# Fitting a minibinder to a putative molybdenum carrier

How does a small helical protein grip a surface that is part oily and part charged? On this putative molybdenum carrier from bacteria, the site combined helices bearing leucine, valine, tryptophan and basic residues with loops offering proline, serine, aspartate and lysine. A binder had to cover the nonpolar patches without stranding the polar groups among them.

Target sequence: MEGGKLKRVVSGGQTGVDRAALDAARAAGVPIGGWCPKGRWAEDGTIPESYPLQETPSADPLVRTTWNVRDSDGTLILHLGGPLRGGTAQTEKAARRLRKPCLVLALDRPADALAQEIAQWLKAQNIRVLNVAGPRESQAPGIYHRAYDVLTALFRVLAARSDG

Starting minibinder, 71 residues: SAKENFKKMLKLFEESEPSKDELGQFLKKHLRNLYKEIDEDPPQIYGIAKELLKTMLSDEDYEKLMKKVNN

Predicted structure:
Amino acid sequence: MEGGKLKRVVSGGQTGVDRAALDAARAAGVPIGGWCPKGRWAEDGTIPESYPLQETPSADPLVRTTWNVRDSDGTLILHLGGPLRGGTAQTEKAARRLRKPCLVLALDRPADALAQEIAQWLKAQNIRVLNVAGPRESQAPGIYHRAYDVLTALFRVLAARSDG
Amino acid sequence: SAKENFKKMLKLFEESEPSKDELGQFLKKHLRNLYKEIDEDPPQIYGIAKELLKTMLSDEDYEKLMKKVNN
Repeated sequence: MEGGKLKRVVSGGQTGVDRAALDAARAAGVPIGGWCPKGRWAEDGTIPESYPLQETPSADPLVRTTWNVRDSDGTLILHLGGPLRGGTAQTEKAARRLRKPCLVLALDRPADALAQEIAQWLKAQNIRVLNVAGPRESQAPGIYHRAYDVLTALFRVLAARSDG
Repeated sequence: SAKENFKKMLKLFEESEPSKDELGQFLKKHLRNLYKEIDEDPPQIYGIAKELLKTMLSDEDYEKLMKKVNN
């Protein structure tokens, strides 16, 4: 019997929020996956093979971004505040156009409060495959650790619910 | 051919009103990146390019564009 309703976390494998999502989910025993660009590239080099990501047919990162939205039940976007920019803004647009649930959260509150909000959203939208997106580390220094903390708190909330 | 259709689609998109705003500029960059890959598998890459436009443009703008491409 699997704990909770969440079956898998997917991301694009980029630094920052993407990598935090994969690392936190794997540490919590949640299966991970997702699409990455042809060549497995990210700003910190080739994505290690230990991340079970599939390559899209194109090296263009927007293809990977849109396929992760398309192939998930909903998309969670984490950022440091202000208007979404660049590829993160395009993730939100793709989710809207594809009529997929999308939750955008600024990481400006305690991890426990954010985790509860995300957990409620996952339940309300019946999300089993969660795509997680946000800025890469160079665009938002420090976001990896902040996203990691929030997602770790989320997985604790989800595990407690499935046990109880 | 898929390569000829992609080239036509890209030219028509670049000439269209939807290509002029921030989203359109972003899409032009990514379509050009895809076109550089077109010879690897022309039907597949053209299909992906169409999927991108369909995903990111409004239904109206996408249908207008594809009408011109297919005309």

The binder faced the site with its second and third helices. A script chose the changes, making each on the running best. All structures and verdicts here came from computed predictions of the interface, not from measured binding.

## p.Asn33His

Predicted binding strength for p.Asn33His was far lower than for the running best, then the starting design. In the binder's second helix, Asn33 had rested against the target's Asp60 and hydrogen-bonded to it. With histidine, no reliable binding arrangement emerged. The ring may have been too bulky to reproduce that bond.

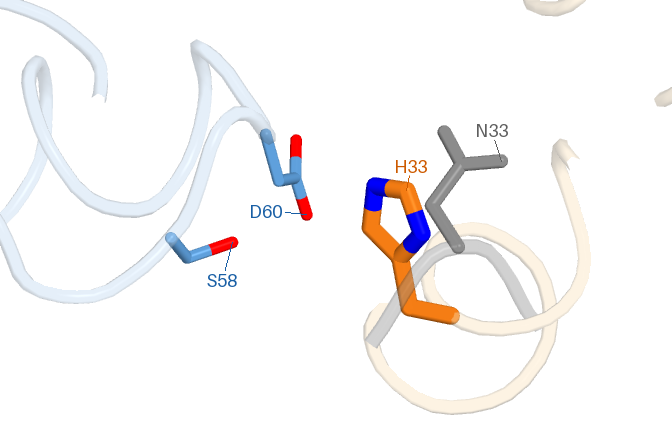
The p.Asn33His change near target Ser58 and Asp60, with the old side chain gray, the new one orange and target residues blue. Each close-up shows one of several predicted models, with close polar atoms joined by dashes; the text follows the consensus of the predictions, so the two can differ.

## p.Ile45Tyr

The p.Ile45Tyr variant was predicted to be a much worse binder than the running best. Ile45, in the binder's third helix, had only grazed the target's Pro57, yet tyrosine left the complex without a trustworthy model. So faint a contact explained little, though the ring may have lacked room.

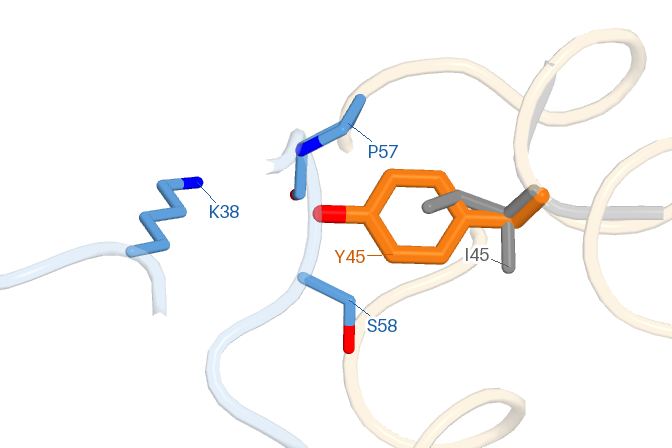
The p.Ile45Tyr variant overlaid on the earlier pose, near target Lys38, Pro57 and Ser58.

## p.Met56Gln

Set against the running best, p.Met56Gln was a far weaker binder in the model. Met56, in the binder's third helix, had lain against target Lys93 and Ala94, its backbone hydrogen-bonded to Arg97. The glutamine variant could not be placed with confidence. A flexible amide was probably a poor substitute for methionine's nonpolar surface.

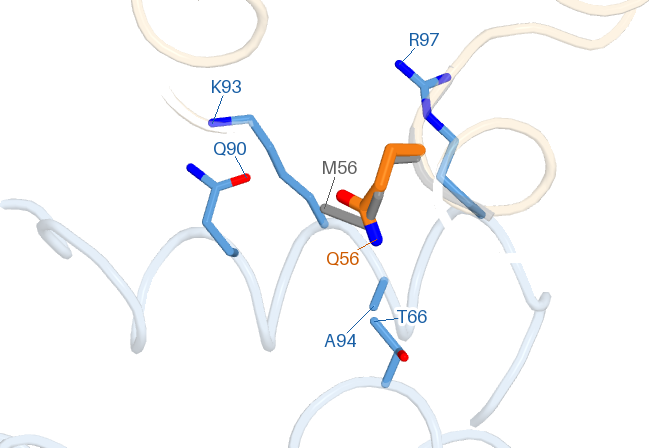
The p.Met56Gln variant overlaid on the earlier pose, near target Thr66, Gln90, Lys93, Ala94 and Arg97.

## p.Glu40Gln

Upon p.Glu40Gln, the complex was expected to form much less readily. Glu40, in the binder's second helix, had made a salt bridge with the target's Lys38. Glutamine kept the shape but removed the charge, and no dependable pose remained, suggesting that the charge itself mattered.

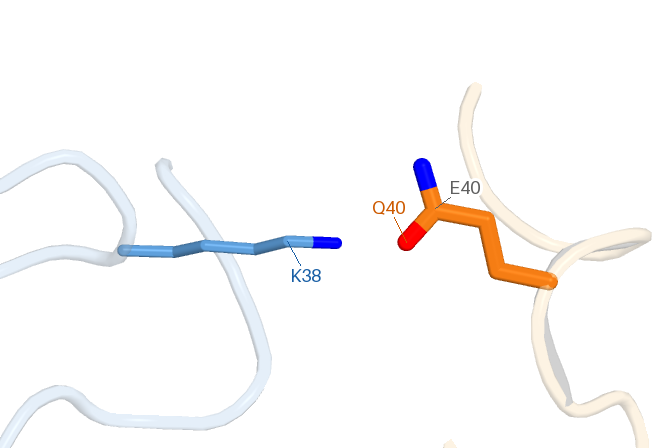
The p.Glu40Gln variant overlaid on the earlier pose, beside target Lys38.

## p.Glu40Arg

Computed binding strength for p.Glu40Arg fell far below that of the running best. Where the binder's glutamate had paired with target Lys38, arginine brought a positive charge. The variant's placement was uncertain, consistent with losing an attraction and perhaps adding a repulsion.

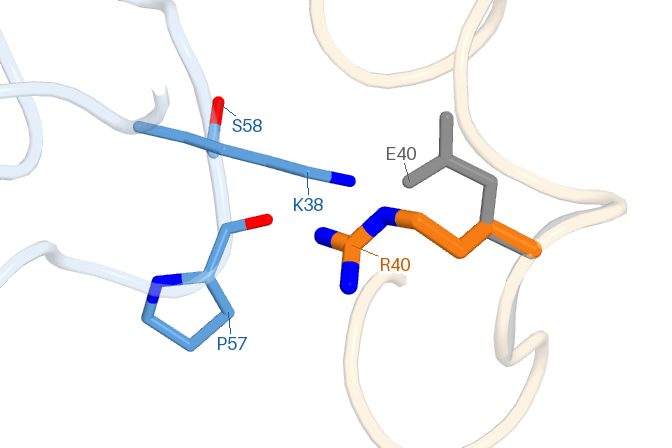
The p.Glu40Arg variant overlaid on the earlier pose, near target Lys38, Pro57 and Ser58.

## p.Leu52Met

The p.Leu52Met variant was modelled as a much worse binder than the running best. From the binder's third helix, Leu52 had nestled against target Leu62 and Thr66. Methionine, though also nonpolar, yielded no convincing complex. This patch may have needed leucine's compact, branched shape.

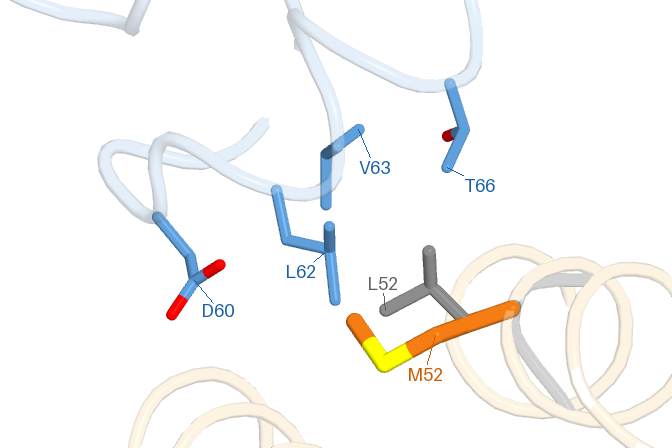
The p.Leu52Met variant overlaid on the earlier pose, near target Asp60, Leu62, Val63 and Thr66.

## p.Glu40Val

Compared with the running best, p.Glu40Val was a far weaker predicted binder. Short, uncharged valine could not replace the binder's salt bridge to target Lys38, and no reliable pose appeared. Like glutamine and arginine, it lacked a negative charge, the likeliest common cause.

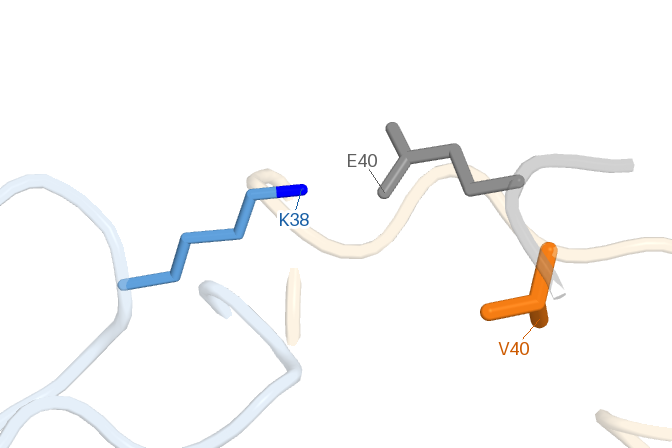
The p.Glu40Val variant overlaid on the earlier pose, beside target Lys38.

## p.Glu37Tyr

With p.Glu37Tyr, the complex was predicted to form far less readily. Glu37, in the binder's second helix, had sat against target Ser58, hydrogen-bonding both to it and to the backbone of Ala59. Tyrosine left the docking unresolved; its single hydroxyl on a large ring probably could not copy the carboxylate's bonds.

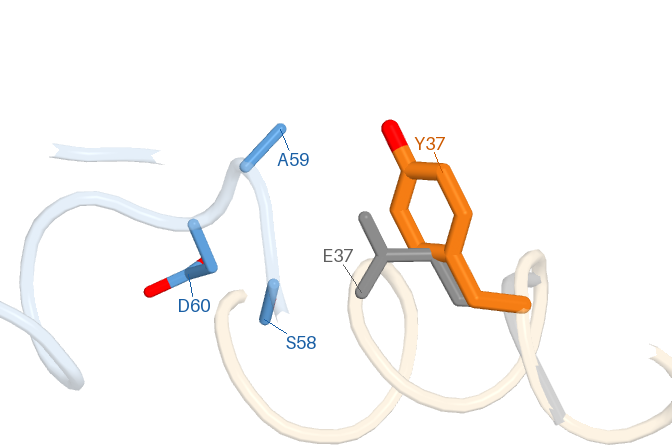
The p.Glu37Tyr variant overlaid on the earlier pose, near target Ser58, Ala59 and Asp60.

## p.Gln44Ile

Predicted binding strength for p.Gln44Ile was higher than for the running best. In the binder's third helix, both the old glutamine and the new isoleucine leaned on the target's Pro57. The partner was unchanged, but a hydrocarbon side chain plausibly suited proline's nonpolar ring better than an amide had. This variant became the running best.

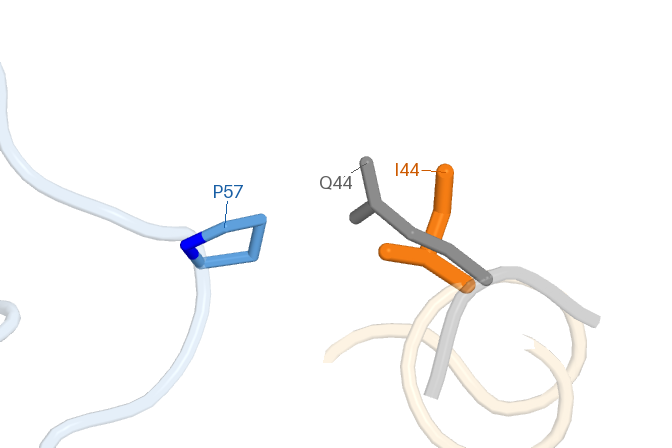
The p.Gln44Ile change beside target Pro57.

## p.Glu37Pro

The p.Glu37Pro variant was computed to be a much worse binder than the running best, which now carried Ile44. Proline offered nothing to replace the binder's hydrogen bonds to target Ser58 and Ala59, and it may also have distorted the helix. No credible bound structure was found.

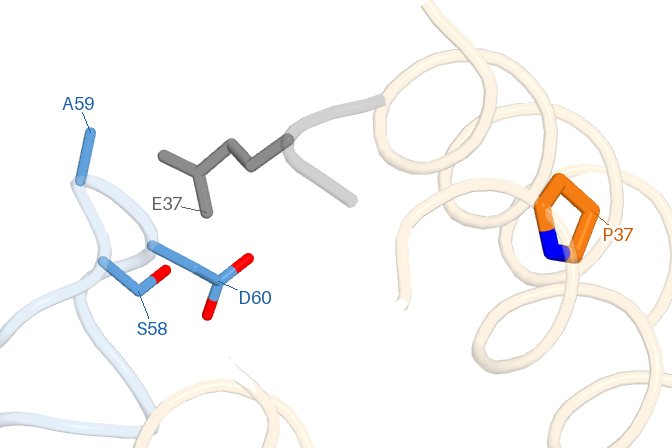
The p.Glu37Pro variant overlaid on the earlier pose, near target Ser58, Ala59 and Asp60.

## p.Glu51Met

Set against the running best, p.Glu51Met was predicted to bind far more weakly. Glu51, in the binder's third helix, had hydrogen-bonded to target Trp67 and formed a salt bridge with Arg70. The methionine variant had no dependable pose. Nonpolar contact with the tryptophan, if any, apparently could not replace those two polar links.

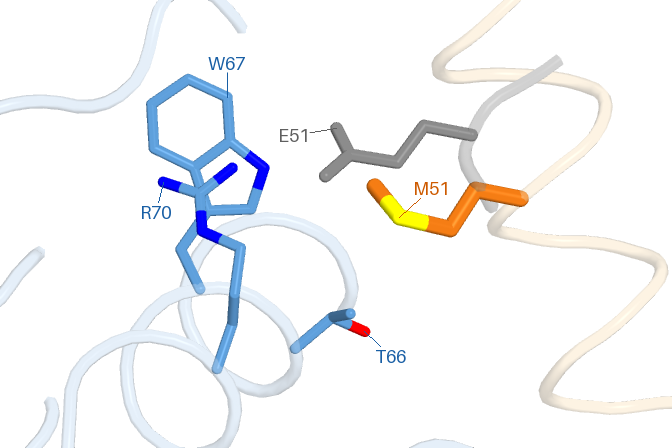
The p.Glu51Met change near target Thr66, Trp67 and Arg70.

## p.Glu37Gln

Upon p.Glu37Gln, the modelled complex formed much less readily. Glutamine can hydrogen-bond and nearly matches glutamate in size, yet the binder could no longer be confidently positioned. Together with tyrosine and proline, this suggested that the target's Ser58 and Ala59 favored a carboxylate, which accepts bonds at both oxygens.

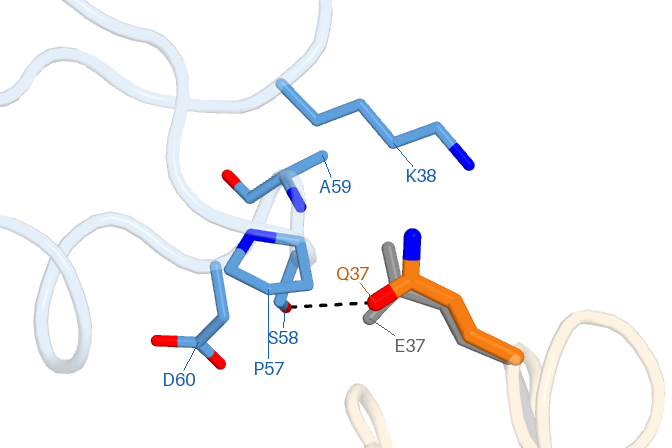
The p.Glu37Gln change near target Lys38, Pro57, Ser58, Ala59 and Asp60.

## p.Asn33Arg

Binding strength for p.Asn33Arg was predicted to be far below the running best's. Arginine looked a natural partner for the target's Asp60, but it merely touched that residue, losing asparagine's hydrogen bond and forming no salt bridge. The binder's Met56 also lost contact with target Lys93. Geometry seemed to count for more here than opposite charge.

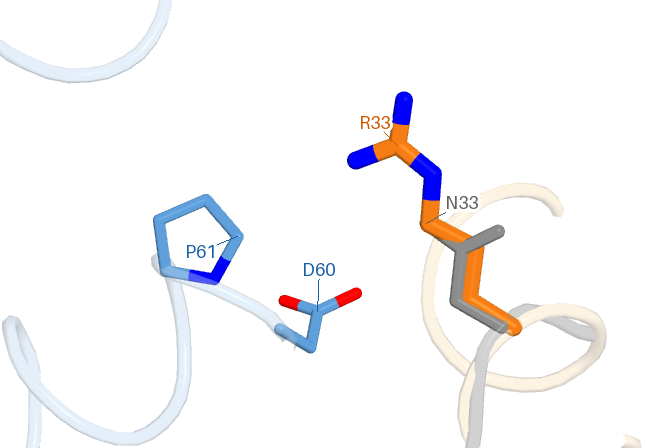
The p.Asn33Arg change near target Asp60 and Pro61.

## p.Asn33Tyr

The p.Asn33Tyr variant was a much worse predicted binder than the running best, and its position on the target was uncertain. All three replacements for the binder's Asn33 were larger than asparagine, so the hydrogen bond to target Asp60 probably depended on a short side chain.

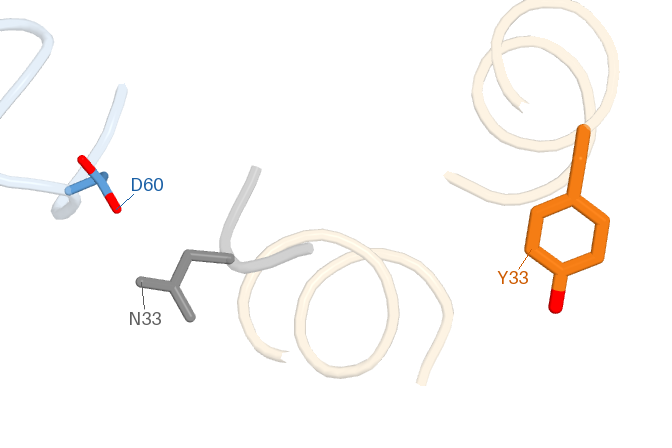
The p.Asn33Tyr variant overlaid on the earlier pose, beside target Asp60.

## p.Ile45Val

Compared with the running best, p.Ile45Val was modelled as a weaker binder. The binder's isoleucine had just brushed target Pro57, and valine, one carbon smaller, kept no consistent contact with the target. Since tyrosine had also fared poorly, isoleucine may have been about the size this spot needed.

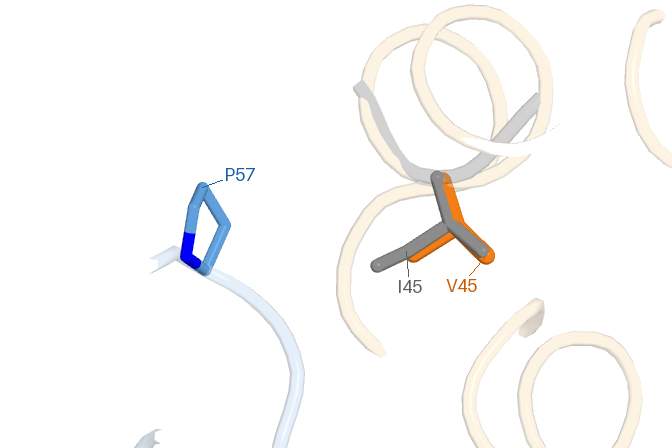
The p.Ile45Val change beside target Pro57.

## p.Phe26Tyr

With p.Phe26Tyr, the complex was expected to form about as readily as before. In the binder's second helix, either ring lay against target Leu62 and Gln90, and the added hydroxyl found no hydrogen-bond partner on the target. The running best kept Phe26.

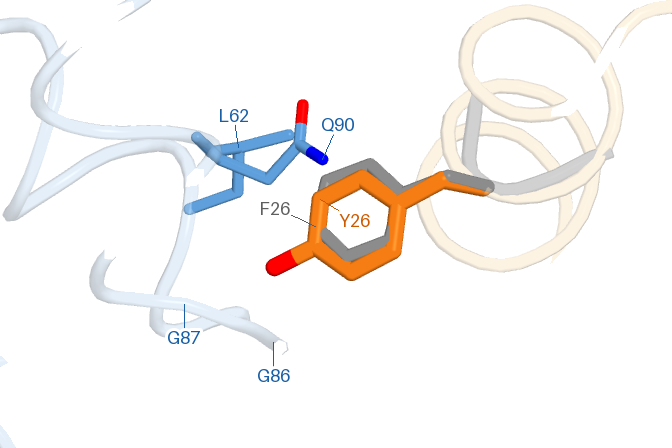
The p.Phe26Tyr change near target Leu62, Gly86, Gly87 and Gln90.

## p.Leu23Ser

Computed binding strength for p.Leu23Ser rose above that of the running best. Leu23, in the binder's second helix, had pressed against target Lys93, whereas serine hydrogen-bonded to it. Elsewhere, binder Phe26 picked up contact with target Gly86, binder His30 with Pro61, and binder Leu52 with Thr66. The small polar residue may have both suited the lysine and let the helices settle closer. Ser23 was carried forward alongside Ile44.

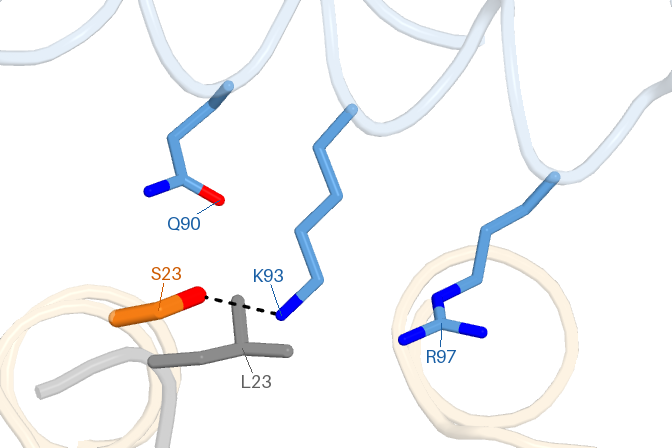
The p.Leu23Ser change near target Gln90, Lys93 and Arg97.

## p.Met56Tyr

The p.Met56Tyr variant was predicted to be a better binder than the running best. The binder's methionine had by then touched target Gln90, Lys93 and Ala94, with a backbone hydrogen bond to Arg97. Tyrosine gave up Gln90 and Arg97, kept Lys93 and Ala94, reached Leu62 and hydrogen-bonded to Thr66. Binder His30 lost its contact with target Pro61.

Unlike glutamine earlier, tyrosine supplied a broad nonpolar face along with its polar tip, which likely explained the difference. It joined the running best.

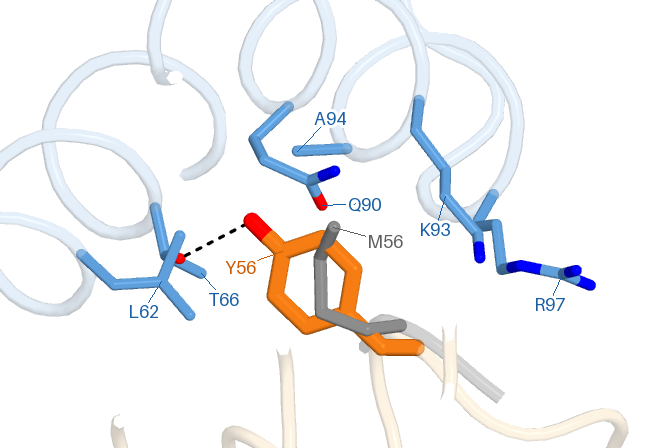
The p.Met56Tyr change near target Leu62, Thr66, Gln90, Lys93, Ala94 and Arg97.

## p.Ile44Met

Set against the running best, p.Ile44Met was a roughly equivalent binder in the prediction. The binder's methionine met target Pro57 as isoleucine had, suggesting that nonpolar character mattered more here than exact shape. Ile44 stayed.

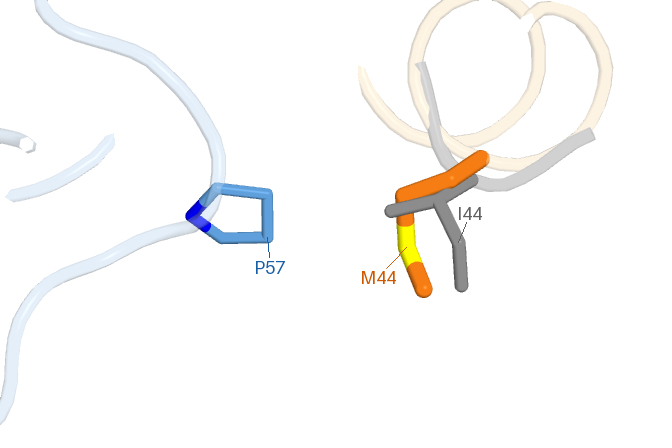
The p.Ile44Met change beside target Pro57.

## The resulting design

The best design overall combined p.Gln44Ile, p.Leu23Ser and p.Met56Tyr. It was predicted to bind far better than the starting design, with a confidently modelled interface.

Final sequence: SAKENFKKMLKLFEESEPSKDESGQFLKKHLRNLYKEIDEDPPIIYGIAKELLKTYLSDEDYEKLMKKVNN

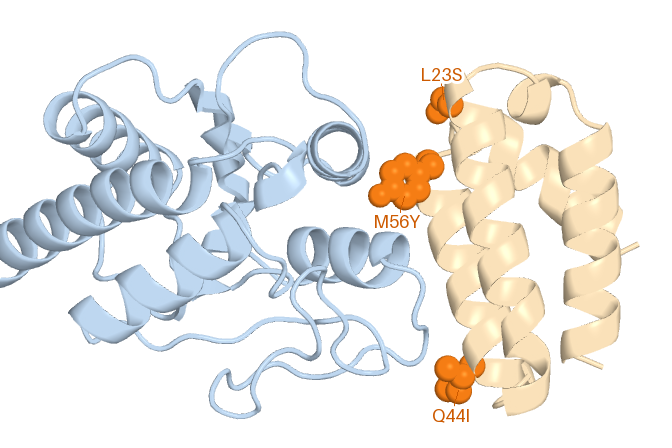
The whole final complex, with the target pale blue, the binder pale orange and the side chains changed from the start as orange spheres.

## What this target wants from a binder

The predictions favored keeping a precise set of polar partners on the binder: Glu40 for target Lys38, Glu37 for Ser58 and the Ala59 backbone, Glu51 for Trp67 and Arg70, and compact Asn33 for Asp60. Binder His30 also bonded to Asp60, though it was never varied. At binder position 23, a small hydrogen-bonding serine was preferred to leucine beside target Lys93.

Nonpolar contacts carried the rest. The models favored isoleucine or methionine at binder position 44 and isoleucine at 45, both by target Pro57; leucine at 52, against Leu62, Val63 and Thr66; and either phenylalanine or tyrosine at 26, by Leu62 and Gln90. At binder position 56 they preferred tyrosine, spanning target Leu62, Lys93 and Ala94 while bonding to Thr66. Binder Leu34, Ile48 and Thr55 added packing but went untested.

The changes to avoid, by these predictions, were removing the negative charge at binder positions 37, 40 or 51, enlarging Asn33, resizing Ile45, or putting glutamine at 44 or 56. Even conservative swaps, such as glutamine for Glu37 or methionine for Leu52, carried a large predicted cost.